The starting design was an antibody Fv set against a TIGR03668 family PPOX class F420-dependent oxidoreductase from Streptosporangium.

Target: MVEGVRLDLVEARSRFEAARVARLATVSEDNCPHLVPVTFAVVDEMIAIAIDHKPKSTVRLRRLANIAVNPQVSLLVDEYDDDWDRLWWVRADGHAQVREDGPERTRALEQLIARYGQYQEVPPTGPVILVHVTGWTGWSFR

Starting design: VH: EVQLVESGGGVVQPGRSLRLSCAASGFTISSYSQHWVRQAPGRGLEWVAVIFASGGKTHYVDSVKGRFTISRDNSKNTLYLQMNSLRAEDTAVYFCASIKITDDSLESYWGQGTLVTVSS VL: DIQMTQSPSSLSASVGDRVTITCRASQSVILFANWYQQKPGKAPNLLIFAADNLQSGVPSRFSGSGSGTEFTLTISSLQPEDFAAYYCLQGLSPPYTFGQGTRLEIK

In silico complex, binder last:
């Protein structure tokens, strides 16, 4: 077991916001875990995730189906380095809602588009997942 | 070749029981959600029950709760519907269906149905 | 429970016509509406899943659209084999629910 320290809220949030990809965990009605990489933006007390307008990927549809039956989600950001003094991770736990339209979706998309050049070229047209964060947990080796 | 074959239908009096079977071949049911769907003569489709692949969690349409039980035997690759306290309104063709989301599409297999007639 | 209301309940059309069938959900089902075709004495056949995803092997004259509470199945140019019953289904959460169906008949 490697020793480490718990990150305070400000540091945990700062590292999460700086990351470019998170891992989104959702759970099906049949209690099956699902884990996928996502692009995201932190907006106020929420994390916003866009859905590609081409919903032919069952991975994207599975996360929406999971959230509909169980809104409890987690997102993880980490960095691995062979110098273990540099190891850290941050997890955001919260409740997800899906927004198909409205001002919350509009604000979330503006932040996602500002953050990712690919969204500037091909703006997302699908729903947005909004995660209301109820807890930040961070750890670092040192 | 993928195949689902229902059996166990027939004519019964109200209040009696039947057990439907759905034998699968060409695929393994344990990785699919399993459904029963029924269709009364001249009527539309009505979803009846599901048993999910992983945890085996079940759900039922309200009109059959407490009377019908969906189950499966993975070693026999077979889905079941135990129908107790049958009523005239349960008269229908009963289809089994197996459903799984894949990388590119939704896999959807259906049997051809078995007729259940509940009459005096 | 989520109700799916399908219209029209029946429709007469000619080969080559464009037809549209609509399904409305009593509450949002996001993208989780499927469309099925059923011919007499046969099992339903999946055409469209998750609002607008064409199932493998289904002709491209079939298309789906919609999100939230309103969904549409379109057949761009009817063929003789398309005269059948059509059903929408909400697949978001159990109990899953079908629309009442649309009979598509040759004029």
């Amino acid at each position: 077991m490697v020793e480490g320290v718990r990150l305070d809220l400000v540091e945990a949030r700062s590292r999460f916001e700086a990351a470019r990809v998170a891992r989104l965990a959702t759970v099906s009605e049949d209690n099956c875990p699902h884990l996928v990489p996502v692009t995201f933006a932190v907006v106020d007390e929420m994390i916003a995730i866009a859905i590609d307008h081409k919903p032919k990927s069952t991975v994207r549809l599975r996360r929406l189906a999971n959230i509909a039956v169980n809104p409890q989600v987690s997102l993880l950001v980490d960095e691995y380095d062979d110098d273990w003094d540099r190891l850290w991770w941050v997890r955001a736990d919260g409740h997800a809602q899906v927004r198909e339209d409205g001002p919350e979706r509009t604000r979330a998309l503006e932040q996602l588009i500002a953050r990712y050049g690919q969204y500037q070229e091909v703006p997302p047209t699908g729903p947005v997942i909004l995660v209301h964060v109820t807890g930040w947990t961070g750890w670092s080796f040192r | 070749e993928v195949q689902l074959v229902e059996s166990g239908g027939g004519v019964v009096q109200p209040g009696r029981s039947l057990r439907l079977s759905c034998a699968a071949s060409g695929f393994t049911i344990s990785s699919y959600s399993q459904h029963w769907v029924r269709q009364a003569p001249g009527r539309g489709l009505e979803w009846v029950a599901v048993i999910f692949a992983s945890g085996g969690k079940t759900h039922y349409v309200d009109s059959v709760k407490g009377r019908f039980t969906i189950s499966r035997d993975n070693s026999k690759n077979t889905l079941y519907l135990q129908m107790n306290s049958l009523r005239a309104e349960d008269t229908a063709v009963y289809f089994c269906a197996s459903i799984k989301i894949t990388d590119d599409s939704l896999e959807s297999y259906w049997g051809q149905g078995t007729l259940v007639t509940v009459s005096s | 429970d989520i109700q799916m209301t399908q219209s029209p309940s029946s429709l007469s059309a000619s080969v080559g016509d464009r037809v549209t069938i609509t399904c409305r959900a009593s509450q949002s089902v996001i993208l989780f509406a499927n469309w099925y075709q059923q011919k007499p004495g046969k099992a339903p056949n999946l055409l469209i899943f998750a609002a607008d995803n064409l199932q493998s092997g289904v002709p491209s004259r079939f298309s789906g659209s919609g999100s939230g509470t309103e969904f549409t199945l379109t057949i761009s140019s009817l063929q003789p084999e398309d005269f059948a019953a059509y059903y929408c289904l909400q697949g978001l959460s159990p109990p899953y629910t079908f629309g009442q169906g649309t009979r598509l008949e040759i004029k």

All structures and outcomes here were computed rather than measured. Numbering is sequential along each chain.

Heavy-chain CDR-H2 lay against the target's acidic E29–D30 loop, hydrogen bonding to D30 through its backbone. Light-chain F32, F49, A50 and L92 covered a hydrophobic target helix face formed by L61, L64, A65 and A68. Light-chain I30 rested on target V98, and light-chain S28 bonded to target E100.

## Round 1

Heavy-chain S54G/K57R/I101M changed two residues backbone-bonded to target D30, with the lysine also touching E29, and an isoleucine that grazed target R62. According to the prediction, the binder held the target no better or worse, so the start remained the working design. Glycine kept the D30 bond, arginine bonded to the E29 backbone instead, and methionine met target L61. Gains and losses may have cancelled.

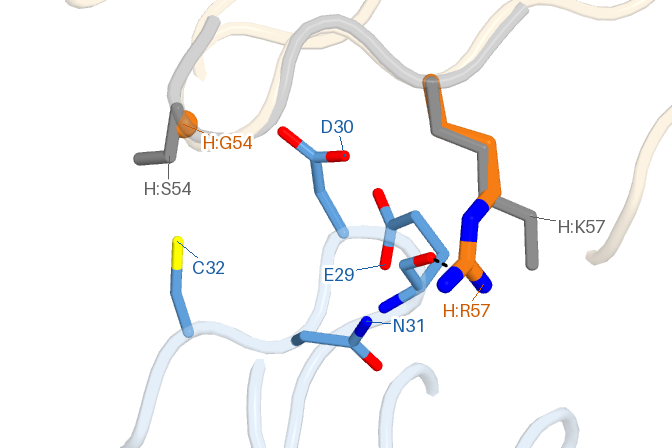
Heavy-chain S54G/K57R near target E29, D30, N31 and C32, with old side chains gray, new ones orange and target residues blue. In every panel, a dashed line is a polar contact in that particular model; the text follows the consensus of the predictions, so the two can differ.

## Round 2

Heavy-chain K57R/I101T and light-chain S28K replaced the lysine on the target's acidic loop, the isoleucine near R62 and the serine bonded to E100. Predicted affinity fell sharply. No reliable pose emerged to explain why.

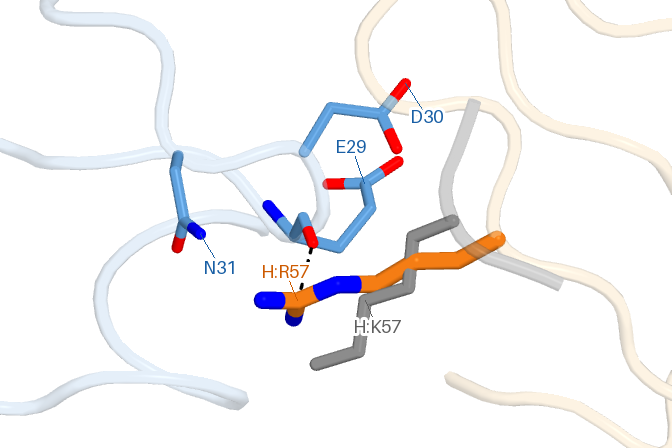
Heavy-chain K57R beside target E29, D30 and N31.

## Round 3

Heavy-chain I101W/D103Q enlarged the residue grazing target R62 and neutralized an aspartate without steady contact. The pair was predicted to strongly disfavor complex formation. The pose was uncertain, leaving crowding by tryptophan only a guess.

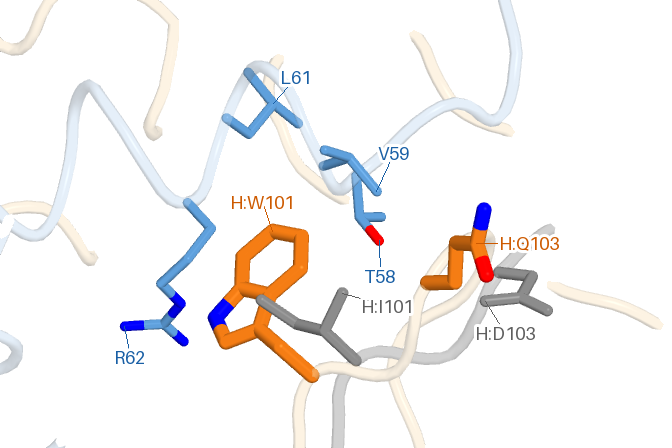
Heavy-chain I101W/D103Q near target T58, V59, L61 and R62.

## Round 4

Heavy-chain F52V and light-chain F32L/P94I removed aromatic rings lying on the target's acidic loop and helix, plus a non-contacting proline. Modelled binding weakened greatly. No pose was dependable, but the smaller replacements for the rings may have covered less surface.

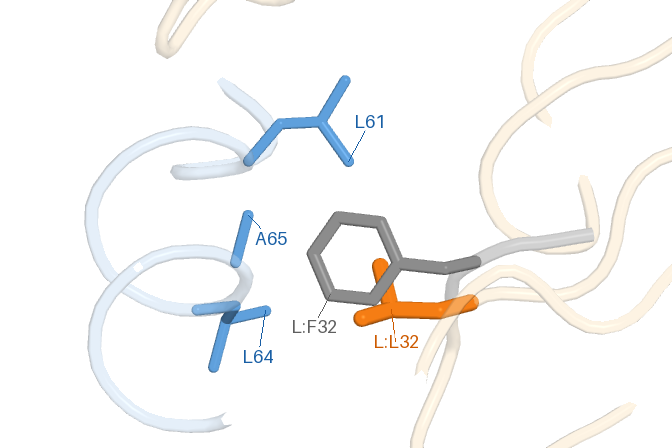
Light-chain F32L beside target L61, L64 and A65.

## Round 5

Heavy-chain D103Q, at a non-contacting position, accompanied light-chain S28R/D52T, where serine had bonded to target E100 and aspartate had brushed P55. Put simply, this binder was expected to stick far less tightly. It could not be placed reliably. As in round 2, a positive charge near target E100 came in a losing combination, although its own effect was not isolated.

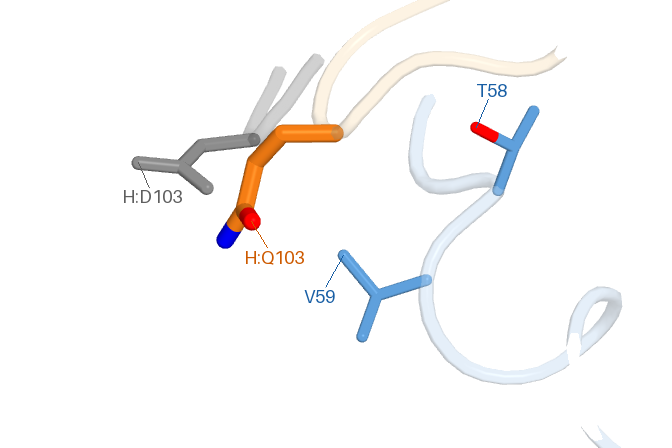
Heavy-chain D103Q near target T58 and V59.

## Round 6

Heavy-chain F52K/G55N altered two contacts with the target's acidic loop, while light-chain L31R changed a residue with no steady partner. Of the two, working design and variant, the better predicted binder was the working design, by far. The variant's contacts were unresolved; lysine's charge may have been a poor substitute for ring packing.

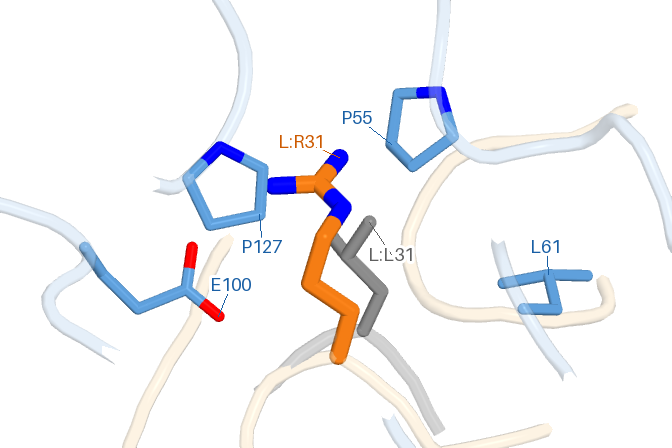
Light-chain L31R with target P55, L61, E100 and P127.

## Round 7

Heavy-chain G55S/T102Y/D104I replaced a glycine backbone-bonded to target D30, a non-contacting threonine and an aspartate grazing target K56. According to the prediction, the binder became worse at holding the target. Without a trustworthy pose, the cause stayed open.

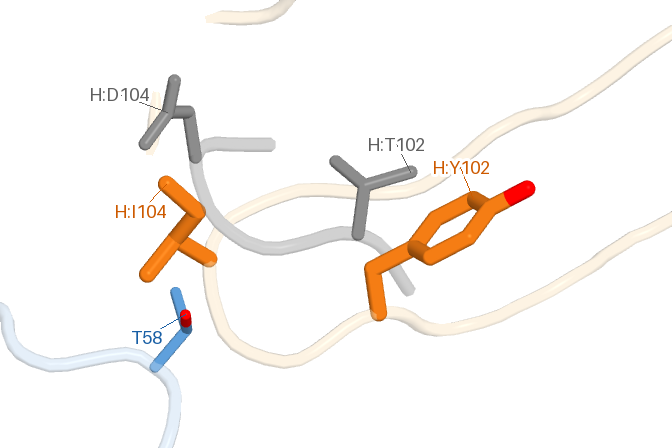
Heavy-chain T102Y/D104I near target T58.

## Round 8

Heavy-chain I101M/S105D changed the isoleucine brushing target R62 and a serine without steady contact. Computed affinity rose, and this became the working design. Methionine packed against target L61, R62 and A65 and made a backbone hydrogen bond to R62, while aspartate only skimmed L61. The flexible, nonpolar methionine plausibly suited the helix, though it had brought no net gain alongside the other changes of round 1.

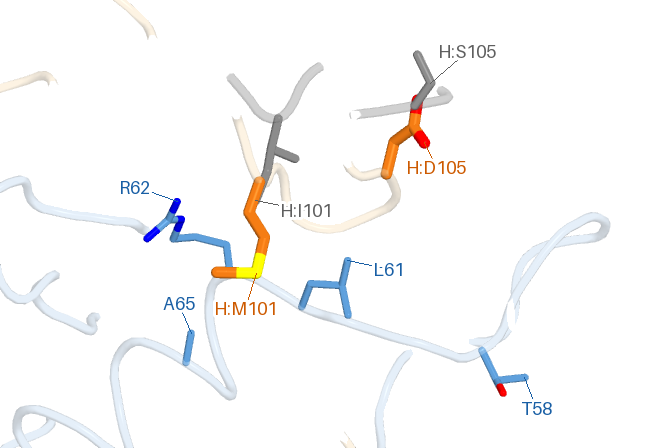
Heavy-chain I101M/S105D with target T58, L61, R62 and A65.

## Round 9

Heavy-chain I29L/G55S changed a non-contacting isoleucine and a glycine that by now only grazed target D30. In the model, this likely left complex formation unaffected, and the pair was not kept. Serine packed against and hydrogen bonded to D30, while leucine found no partner. Light-chain I30 lost its packing against target E100, perhaps offsetting the gain.

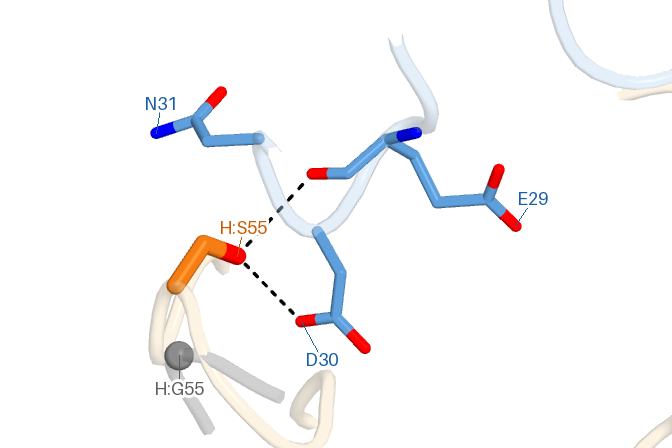
Heavy-chain G55S beside target E29, D30 and N31.

## Round 10

Heavy-chain G55E/H59R and light-chain F32Y replaced the glycine near target D30, a non-contacting histidine and the ring on target L61, L64 and A65. Predicted binding weakened substantially, and no clear pose formed. Glutamate may have repelled the acidic loop, or tyrosine's hydroxyl may have fitted poorly on the hydrophobic face.

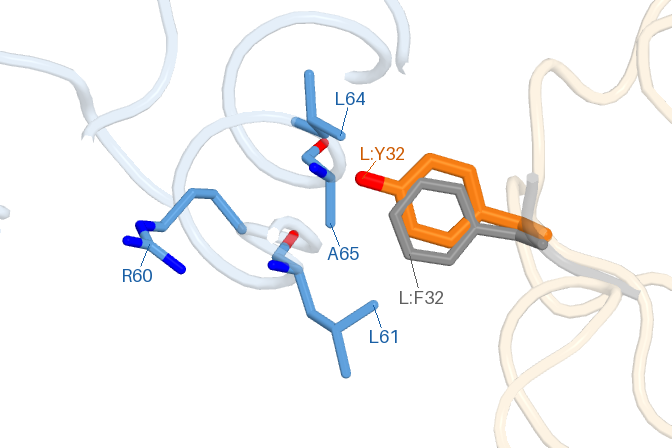
Light-chain F32Y, laid onto the earlier design's pose, with target R60, L61, L64 and A65.

## Round 11

Heavy-chain F52W enlarged the ring on target E29 and D30, and light-chain P94T replaced a proline without steady contact. In short, the binder was predicted to stick less tightly. Tryptophan kept the same partners and threonine gained none, so the contacts did not explain the drop.

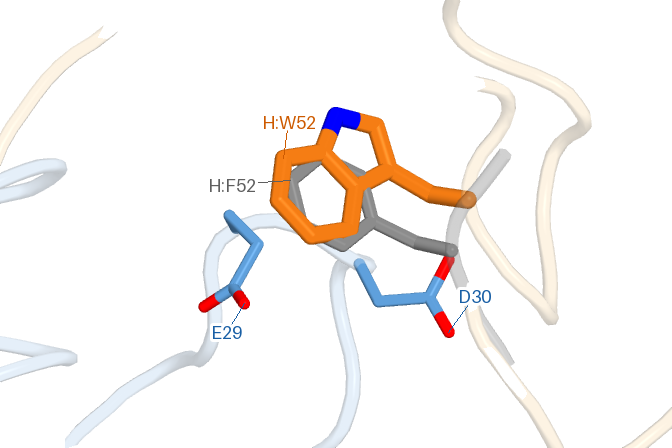
Heavy-chain F52W beside target E29 and D30.

## Round 12

Heavy-chain G55S/D103E/D104E changed the glycine near target D30 and lengthened two acids. In the working design, heavy-chain D103 packed against target R60, bonded to the L61–R63 backbone and formed a salt bridge with R63; heavy-chain D104 paired with target R60. Of the two designs, the better predicted binder was the variant, which was carried forward.

Serine bonded to target D30 and packed against D30 and N31. Heavy-chain E103 bonded backbone to backbone with target T58, while heavy-chain E104 only brushed target K56 and T58. The salt bridges disappeared, as did light-chain I30's packing on target E100. A reseated CDR-H3 may have outweighed those losses.

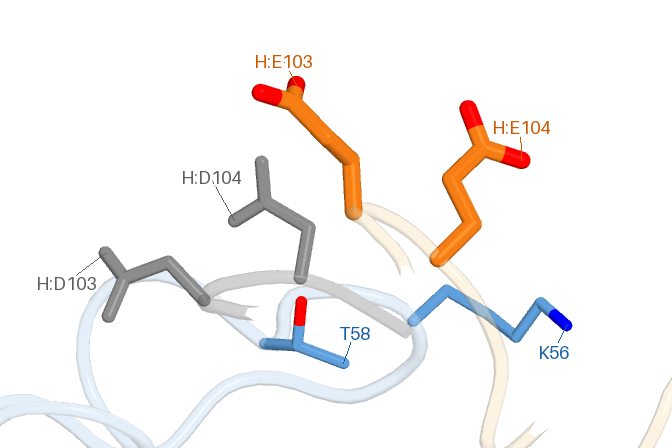
Heavy-chain D103E/D104E near target K56 and T58, with the old binder laid onto the new pose.

## Round 13

Heavy-chain F52W/S54N and light-chain I30L changed the ring on target E29 and D30, a serine backbone-bonded to D30, and the isoleucine on target V98. According to the prediction, the binder held the target better, and it became the working design. Tryptophan kept the ring's contacts, asparagine added a bond to the D30 backbone, and leucine reached target E100 as well as V98. These additions may explain why the outcome differed from round 11, though no change was tested alone.

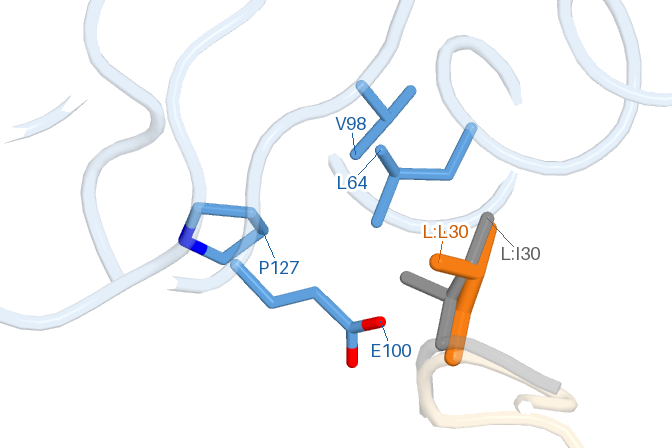
Light-chain I30L with target L64, V98, E100 and P127.

## Round 14

Heavy-chain N54G/E103D shortened residues bonded to target D30 and T58, and light-chain N53S shortened one grazing target L61. Modelled affinity fell steeply. Glycine lost the bond to D30's backbone, aspartate lost the backbone-to-backbone bond with T58, and serine made no steady contact. Heavy-chain S55 and K57 also lost contacts with target N31, and K57 its bond to the E29 backbone, suggesting that CDR-H2 had loosened more widely.

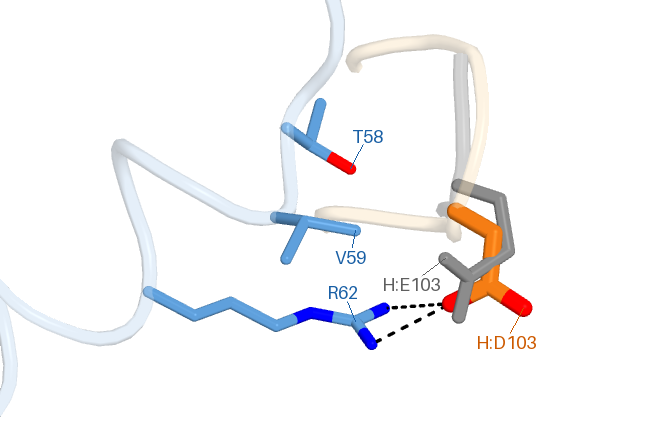
Heavy-chain E103D near target T58, V59 and R62.

## Round 15

Heavy-chain E103D and light-chain L31I changed the glutamate bonded to target T58 and a leucine skimming target R60, L61 and L64. By the prediction, the pair likely disfavored complex formation. Aspartate kept the T58 bonds and isoleucine packed against L61 and L64, so local contacts offered no explanation. Heavy-chain S55 did lose a bond to the target E29 backbone, which may have contributed.

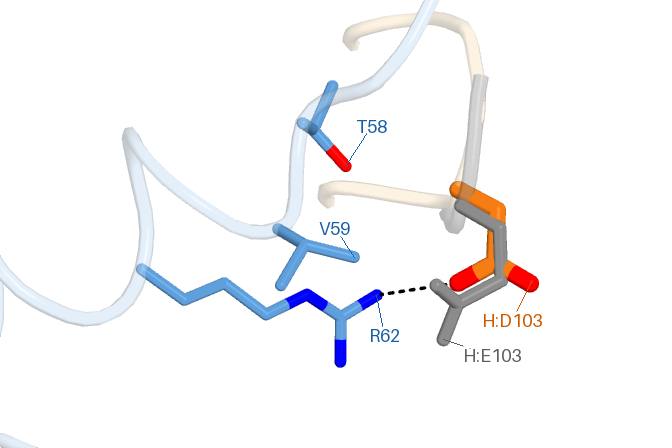
Heavy-chain E103D with target T58, V59 and R62.

## What the target wants

The best design came from round 13, carrying heavy-chain F52W/S54N/G55S/I101M/D103E/D104E/S105D and light-chain I30L. It was predicted to bind far better than the start, with moderate confidence in its interface.

Final design: VH: EVQLVESGGGVVQPGRSLRLSCAASGFTISSYSQHWVRQAPGRGLEWVAVIWANSGKTHYVDSVKGRFTISRDNSKNTLYLQMNSLRAEDTAVYFCASIKMTEEDLESYWGQGTLVTVSS VL: DIQMTQSPSSLSASVGDRVTITCRASQSVLLFANWYQQKPGKAPNLLIFAADNLQSGVPSRFSGSGSGTEFTLTISSLQPEDFAAYYCLQGLSPPYTFGQGTRLEIK

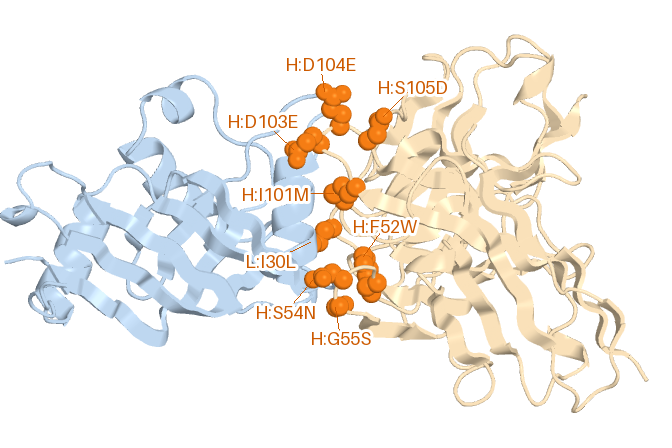
The final complex, with the target pale blue, the binder pale orange and side chains differing from the start as orange spheres.

At target E29–N31, the predictions favored an aromatic ring at heavy-chain 52 and neutral hydrogen bonders, asparagine and serine, at 54 and 55. Along the target helix, they favored nonpolar packing from heavy-chain M101 and light-chain F32, F49, A50 and L92, with the backbone of heavy-chain T102 and E103 holding target T58. Near target V98 and E100, they favored light-chain L30 and a small, polar S28.

Combinations that removed the ring at heavy-chain 52, replaced light-chain F32, made light-chain 28 basic, put threonine or tryptophan at heavy-chain 101, or shortened heavy-chain E103 were disfavored. Because changes always came in groups, each of these individual preferences remains an inference.